Side-chain swaps in a minibinder against a DUF5655 domain protein

The target was a DUF5655 domain-containing protein from Eubacteriales, and the sequence used may cover only one domain of it. The site was a patch of beta strands and their surrounding loops, with aromatic and other uncharged side chains on the strands and several lysine or arginine side chains in the loops.

Target sequence: MKRTDQPTSPDTPFFFRDSPLSLPLYLALEERILAELPDTRVRVQKTQISFSNRRNFAFASLLPARRAALRPNPYLTVTVGLGRRLDSLRVDAASEPYPGRWTHHIVIGSAEEIDGELMGWIWEAAEFSAQKR

Starting binder, 75 residues: SLKELLEAIDGPGFELEDDEDGEFSSAAFYIILARVKDLSDEELDELIEKLESKFGDKAKKLEEHFERLKEKRNQ

The two are predicted to dock like this:
Amino acid sequence: MKRTDQPTSPDTPFFFRDSPLSLPLYLALEERILAELPDTRVRVQKTQISFSNRRNFAFASLLPARRAALRPNPYLTVTVGLGRRLDSLRVDAASEPYPGRWTHHIVIGSAEEIDGELMGWIWEAAEFSAQKR
Amino acid sequence: SLKELLEAIDGPGFELEDDEDGEFSSAAFYIILARVKDLSDEELDELIEKLESKFGDKAKKLEEHFERLKEKRNQ
Repeated sequence: MKRTDQPTSPDTPFFFRDSPLSLPLYLALEERILAELPDTRVRVQKTQISFSNRRNFAFASLLPARRAALRPNPYLTVTVGLGRRLDSLRVDAASEPYPGRWTHHIVIGSAEEIDGELMGWIWEAAEFSAQKR
Repeated sequence: SLKELLEAIDGPGFELEDDEDGEFSSAAFYIILARVKDLSDEELDELIEKLESKFGDKAKKLEEHFERLKEKRNQ
């Protein structure tokens, strides 16, 4: 249930026009995020869909965080910004572009991968994002 | 690999957003940073030339990160 009364943007199906099977996977993720983090703003951009409160805390995209041969079909790349490095094999790529700011990219291929662990990371990212300076 | 990154960058839907002040604004920016760690100095230069060609000033922050990476590993 979406607390912000934010309808799914008509831009969302267009975002996935070249990977249409990723759309149901994305919608499952969006639904879970909005249910658990109802104050989240969703913005559909050209190469990413951003989730924000005060600031962006996560993205969904089709960006190549994993080598093409190893990506499932369909897939989604989930990006989360945290104040710590995650220690998990699920993280396909990570960086620390600024001290104390870690960015993690996780490729998923099924709704089962939208689990308590992934949502916990997204929740932590939202909490980290909500801190002002 | 460099080849895979160049192919992704050439994709018609690929955009690069400037990440001023660490605002966490561009997933593409951070994916590139996470995937370039194994590129040689020469490969980094080739990648930044492509990024500058396509995105102009939006690539400047990535160039700064690439220069820091090169400096760090050439100590």

All structures and outcomes here were computed rather than measured, with each effect resting on how a predictive model rated the interface.

In the starting complex, binder Phe24 reached from a loop into a patch formed by target Asn56, Phe57, Phe59, Thr79, Val80, Gly81 and Thr103. The binder's second helix laid Ala27, Ala28, Tyr30, Ile31, Ala34 and Arg35 across the neighbouring surface, while its first helix met target Pro64 and Arg67. A script chose the swaps, all of them in the binder. Each variant was built on the best design so far, called the working design, and compared with it. Only improvements were carried forward.

Ser26Leu gave a poorer predicted binder. This loop serine had only grazed target Gln48 and Phe59, and leucine merely brushed Gln48, so the added hydrophobic bulk found nowhere to settle. Nearby, binder Asp19 and Gly22 lost hydrogen bonds to target Tyr98 and Arg101, and binder Phe24 lost contact with target Thr79, suggesting a disturbed loop.

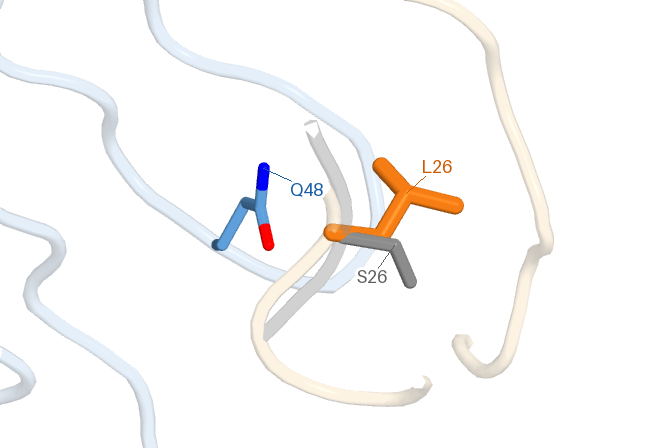
Ser26Leu beside target Gln48, with the old side chain in gray, the new one in orange and the target in blue. Throughout, dashed lines are the polar contacts of just the one model drawn; the description keeps to bonds found in a majority of the models.

Glu23Lys/Tyr30Asn left predicted binding about the same. The charge reversal in the loop only traded a glancing contact with target Arg55 for one with Arg101. On the second helix, Tyr30 had rested against target Pro97 and Thr103; asparagine kept Thr103 and made a backbone hydrogen bond to target His105, which may have offset the missing ring.

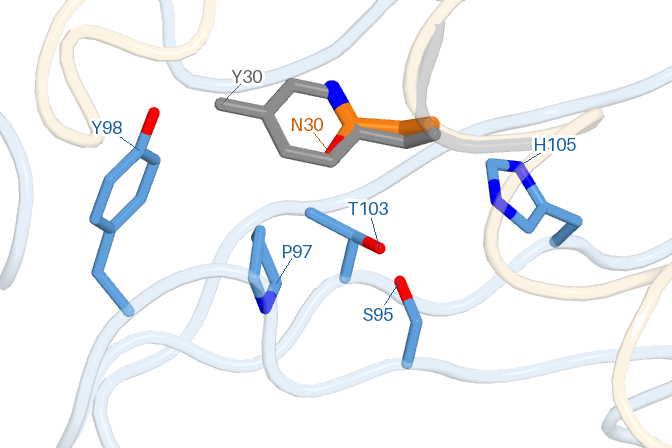
Tyr30Asn among target Ser95, Pro97, Tyr98, Thr103 and His105.

Ser26Phe made a poorer predicted binder. The ring engaged target Gln48 and Phe59 no more than serine had, and binder Asp19 again lost its hydrogen bond to target Tyr98. That bond had also vanished in the neutral variant just before, so it was unlikely to be the whole explanation. Large hydrophobic residues may simply have suited this loop less well than a small polar one.

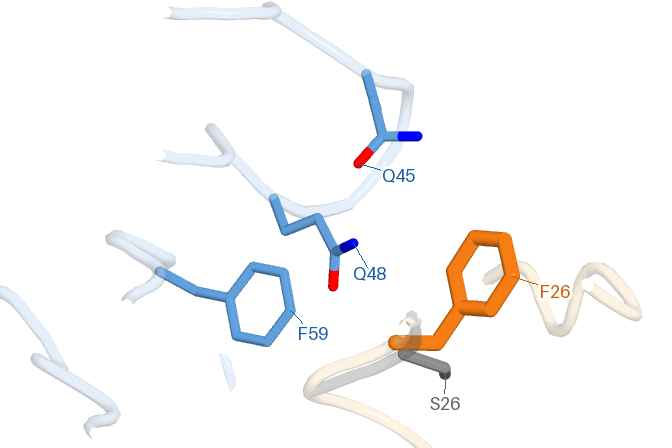
Ser26Phe near target Gln45, Gln48 and Phe59.

With Phe14His/Arg35Tyr, the design was a poorer predicted binder. Binder Phe14 had lain against target Leu63, whereas the more polar histidine found no stable partner. Binder Tyr35 kept arginine's hydrogen bond to the backbone of target Pro64 but lost its packing against Ala65. Either loss could have mattered, and new contacts from binder Leu5 to target Leu63 and Pro64 did not compensate.

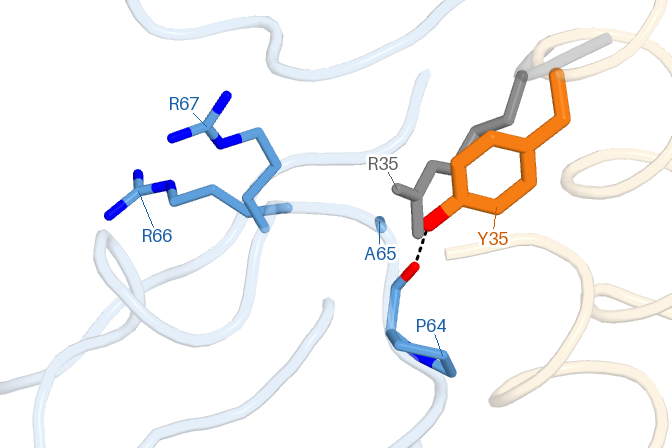
Arg35Tyr alongside target Pro64, Ala65, Arg66 and Arg67.

Tyr30Leu/Ala34Leu produced a far poorer predicted binder, which could no longer be placed reliably on the target. Both swaps were on the second helix, where Tyr30 had covered target Pro97 and Thr103 and Ala34 had fitted against target Ala93 and Ala94. Leucine may have been too large for the alanine's place, but this pair could not separate the two effects.

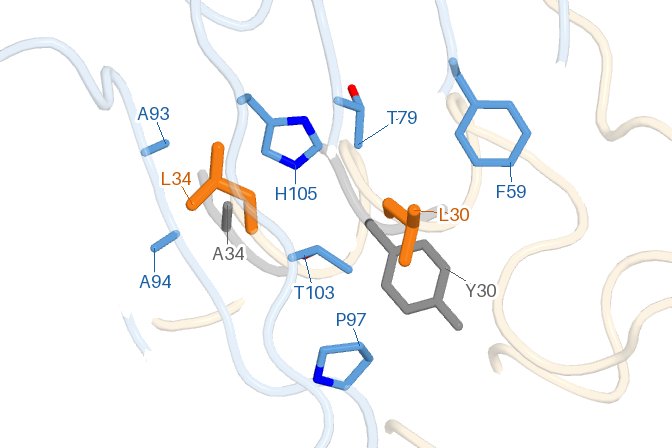
Tyr30Leu/Ala34Leu with target Ala93, Ala94, Pro97, Thr103 and His105.

Gly13Asp yielded a better predicted binder and became the working design. The loop glycine had only skimmed target Lys46 and Thr47. Aspartate formed a salt bridge with target Arg17 and a backbone hydrogen bond to Thr47, while binder Glu15 exchanged its packing against that threonine for a backbone hydrogen bond. These gains, perhaps helped by a less flexible loop, appeared to outweigh the nearby negative charge of target Asp18.

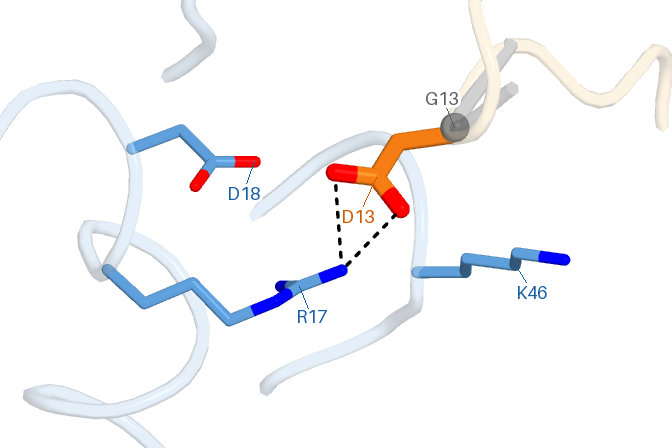
Gly13Asp near target Arg17, Asp18 and Lys46.

Glu4Asp/Tyr30Ser was a comparable predicted binder and was not kept. On the first helix, the shorter aspartate lost a salt bridge to target Arg71, a hydrogen bond to the Ala68 backbone and most of the contact with Arg67. Binder Ser30 gave up target Pro97 and His105, but stayed against Thr103 and made a backbone hydrogen bond to Ser95. New contacts from binder Glu17 to target Gln45, Lys46 and Thr47 may have balanced the losses.

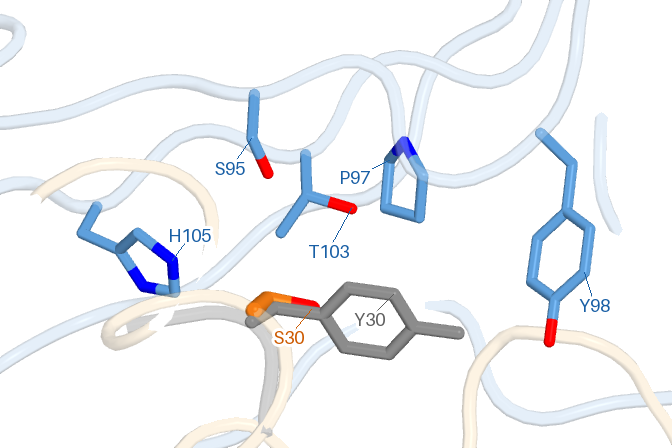
Tyr30Ser among target Ser95, Pro97, Tyr98, Thr103 and His105.

Ile31Leu/Arg35Lys gave a better predicted binder, and both second-helix swaps joined Asp13 in the working design. Binder Ile31 had touched target Leu63, Ala65 and His105. Leucine, which branches farther from the backbone and generally suits helices better, lay against Pro64, Ala65 and His105 and added a backbone hydrogen bond to that histidine. Binder Lys35 bonded to the backbone of target Ala65, where arginine had used Pro64. The helix may have seated better, though neither swap could be credited alone.

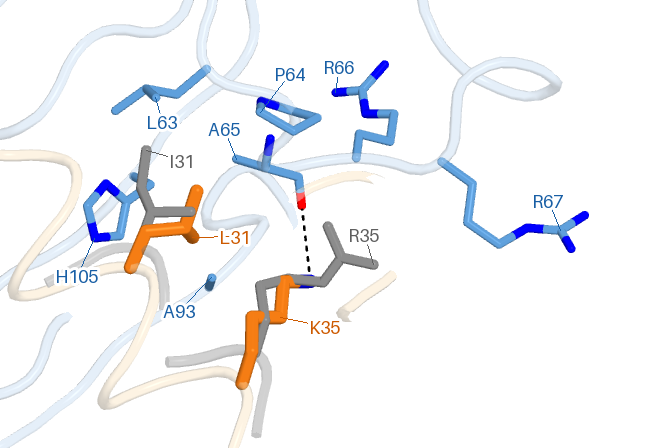
Ile31Leu/Arg35Lys with target Leu63, Pro64, Ala65 and His105.

Leu31Arg made a far poorer predicted binder, with no dependable bound arrangement. Leucine had occupied a largely nonpolar spot between target Pro64, Ala65 and His105. A long, charged side chain probably could not be buried there without an acidic partner.

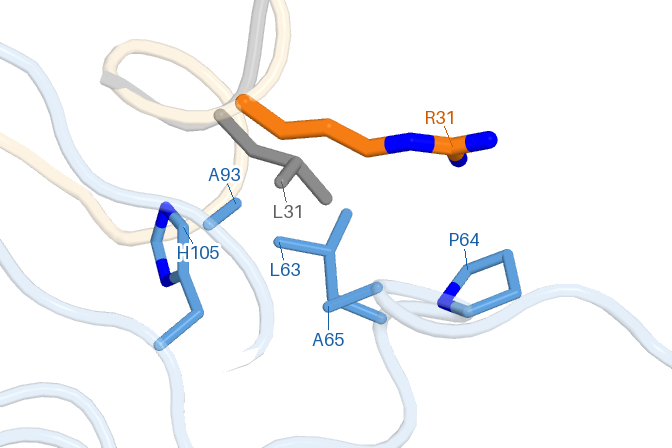
Leu31Arg among target Leu63, Pro64, Ala65, Ala93 and His105.

Ala8Ile/Ala28Ser was a better predicted binder and was carried forward. The swapped residues' own contacts did not explain why: Ile8, on the first helix, touched target Pro64 less than alanine had, and Ser28, on the second, stayed against target Leu63. Elsewhere, binder Glu4 let go of target Pro64, Arg67 and Ala68, while binder Asp13 and Phe14 gained packing against target Leu62 and Leu63, and binder Glu15 formed a salt bridge with target Lys46. The benefit may have come from this shift of contact from the first helix to the following loop.

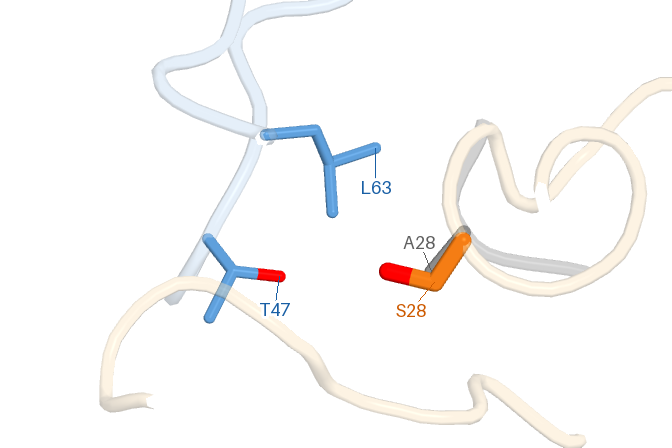
Ala28Ser near target Thr47 and Leu63.

Glu15Asp/Ser25Asp made no real difference to predicted binding. Both loop positions kept their roles: binder Asp15 paired with target Lys46 and touched Thr47, and binder Asp25 retained the hydrogen bond to target Gln48. That bond ran through the backbone, so it needed no particular side chain.

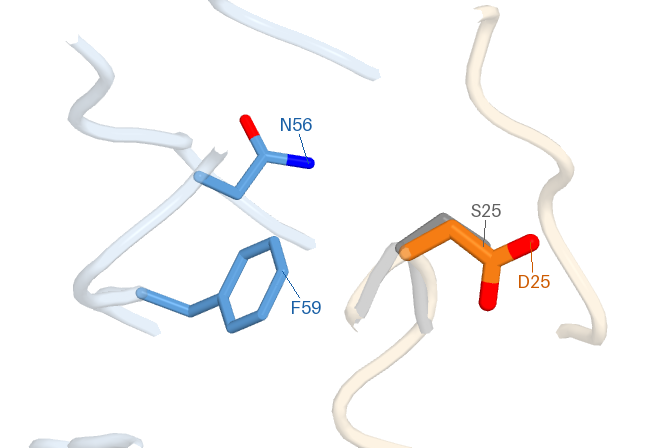
Ser25Asp beside target Asn56 and Phe59.

Asp13Gly/Ala27Phe resulted in a far poorer predicted binder whose position on the target was uncertain. The first swap undid an earlier gain, removing an aspartate that by then rested on target Leu62. The second put a large ring where a methyl group had fitted against target Phe59 and Thr79. Crowding there was a plausible cause, although the reversion could also have contributed.

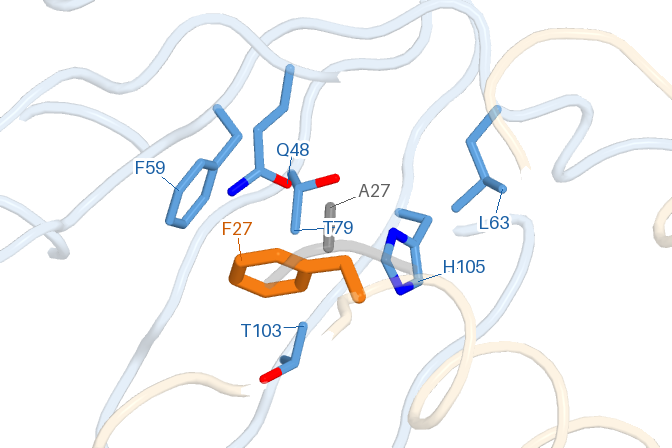
Ala27Phe among target Gln48, Phe59, Leu63, Thr79, Thr103 and His105.

Ile8Val/His65Met gave a poorer predicted binder. Valine regained packing against target Pro64, but binder Phe14 came away from target Leu63. On the binder's fourth helix, His65 had hydrogen-bonded to the backbone of target Pro97; methionine, whose side chain cannot donate such a bond, made no lasting contact. Either loss might have accounted for the decline.

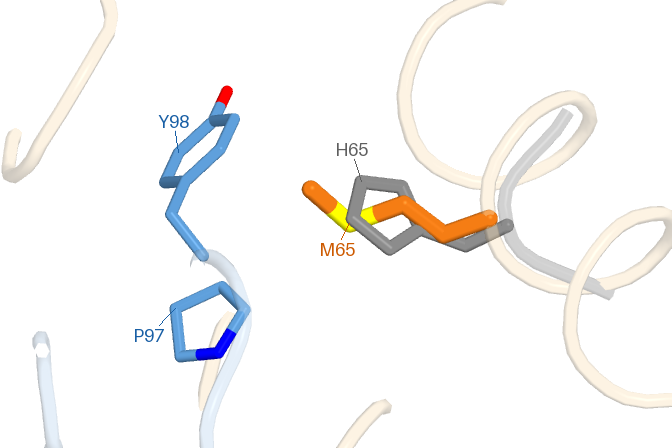
His65Met near target Pro97 and Tyr98.

Tyr30Leu on its own was a far poorer predicted binder. Leucine still touched target Pro97 and Thr103, so its direct contacts did not explain the drop, although binder Asp13, Phe14 and Glu15 lost their respective contacts with target Leu62, Leu63 and Lys46. Since asparagine and serine had been tolerated here in paired swaps, polarity seemed more important than size. The result also meant that the earlier Tyr30Leu/Ala34Leu outcome could not be pinned on position 34.

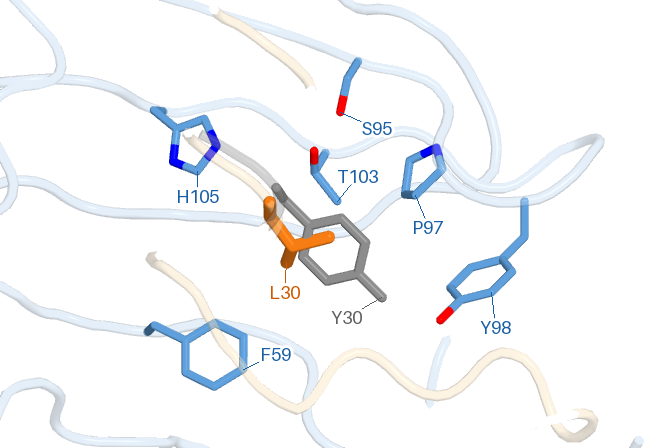
Tyr30Leu with target Phe59, Ser95, Pro97, Tyr98, Thr103 and His105.

Ser25Asp alone gave an equivalent predicted binder. Aspartate kept the backbone hydrogen bond to target Gln48 and added both packing and a hydrogen bond with target Asn56. The extra contacts brought no clear benefit, perhaps because they replaced equally good interactions with water.

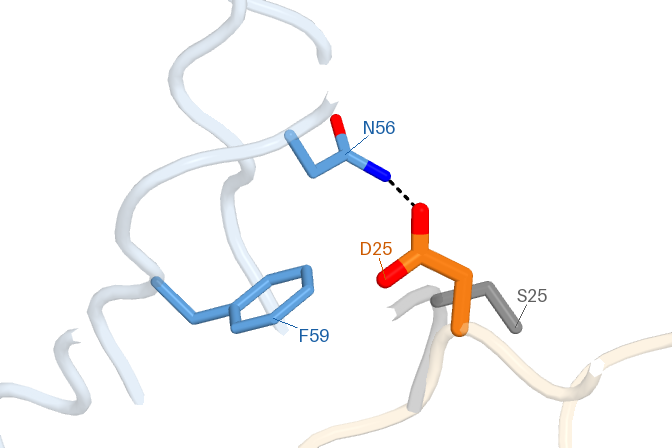
Ser25Asp next to target Asn56 and Phe59.

With Glu15Asp alone, predicted binding was essentially unchanged. The shorter side chain stayed against target Thr47 but this time lacked the salt bridge to Lys46, suggesting that this charge pair contributed little.

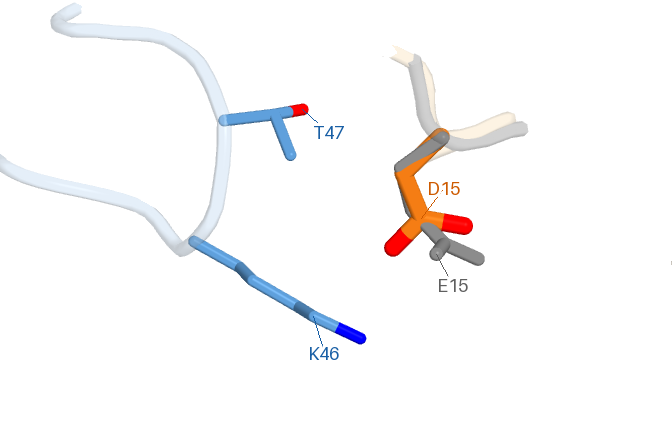
Glu15Asp beside target Lys46 and Thr47.

Ala27Gln/Tyr30Asn made a poorer predicted binder. Glutamine preserved alanine's contacts with target Gln48, Phe59 and Thr79, and asparagine traded target Pro97 for a backbone hydrogen bond to Ser95. However, binder Phe24 pulled away from target Asn56 and Phe57 and met Arg101 and Phe128. Because Asn30 had been tolerated earlier, though in a different background, the likelier cause was that the longer residue at 27 displaced the neighbouring loop.

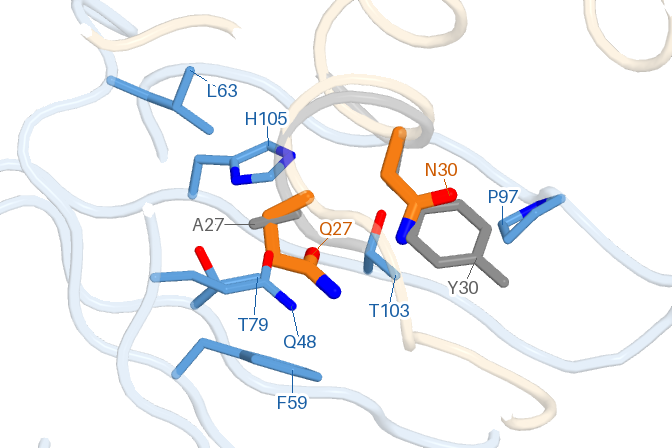
Ala27Gln/Tyr30Asn with target Gln48, Phe59, Thr79, Pro97 and Thr103.

Glu17His/Ser25Ile was neither a better nor a poorer predicted binder. In the binder's loop, Glu17 had only brushed target Lys46, Thr47 and Gln48, and histidine settled against target Gln45. Binder Ile25 kept the backbone hydrogen bond to target Gln48, as serine and aspartate had, again suggesting that the side chain there mattered little.

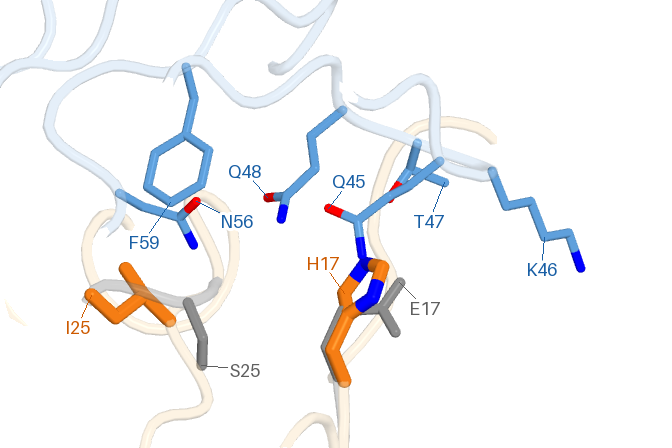
Glu17His/Ser25Ile with target Gln45, Lys46, Thr47, Gln48, Asn56 and Phe59.

The best design overall was the one reached with Ala8Ile/Ala28Ser, which in full carried Ala8Ile/Gly13Asp/Ala28Ser/Ile31Leu/Arg35Lys. It was a far better predicted binder than the starting design, and its interface was modelled with confidence.

Final binder sequence: SLKELLEIIDGPDFELEDDEDGEFSSASFYLILAKVKDLSDEELDELIEKLESKFGDKAKKLEEHFERLKEKRNQ

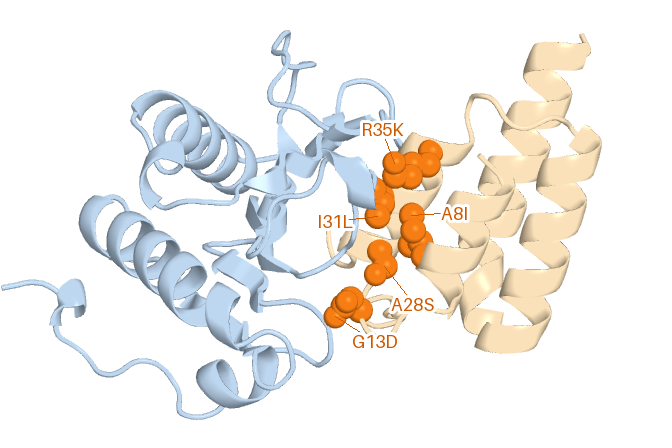
The whole final complex, with the target in pale blue, the binder in pale orange and the side chains that differ from the start as orange spheres.

Taken together, the predictions favored a binder that set a loop and a closely fitting helix against the target's strands. Binder Phe24 was never swapped, but its broad contact around target Phe57, Phe59 and Thr79 pointed to an aromatic anchor worth keeping. Along the helix, the favored residues were a small alanine at 27, a small side chain such as serine at 28 against target Leu63, and a nonpolar leucine at 31 against target Ala65 and His105. Ala34 stayed beside target Ala93 and Ala94, and Lys35 reached the backbone of target Ala65. Binder position 30 appeared to suit a side chain with a polar group, whether tyrosine, asparagine or serine.

Around that core, the predictions favored aspartate over glycine at binder position 13, the only gain traced to a single swap, although its initial salt bridge did not persist in the final model. Paired swaps gave more tentative support to binder Ile8, Phe14 and His65, while positions 15, 17, 23 and 25 accepted the changes tried without benefit. The choices to avoid were arginine at 31, leucine at 30, large hydrophobic residues at 26 and, probably, added bulk at 27.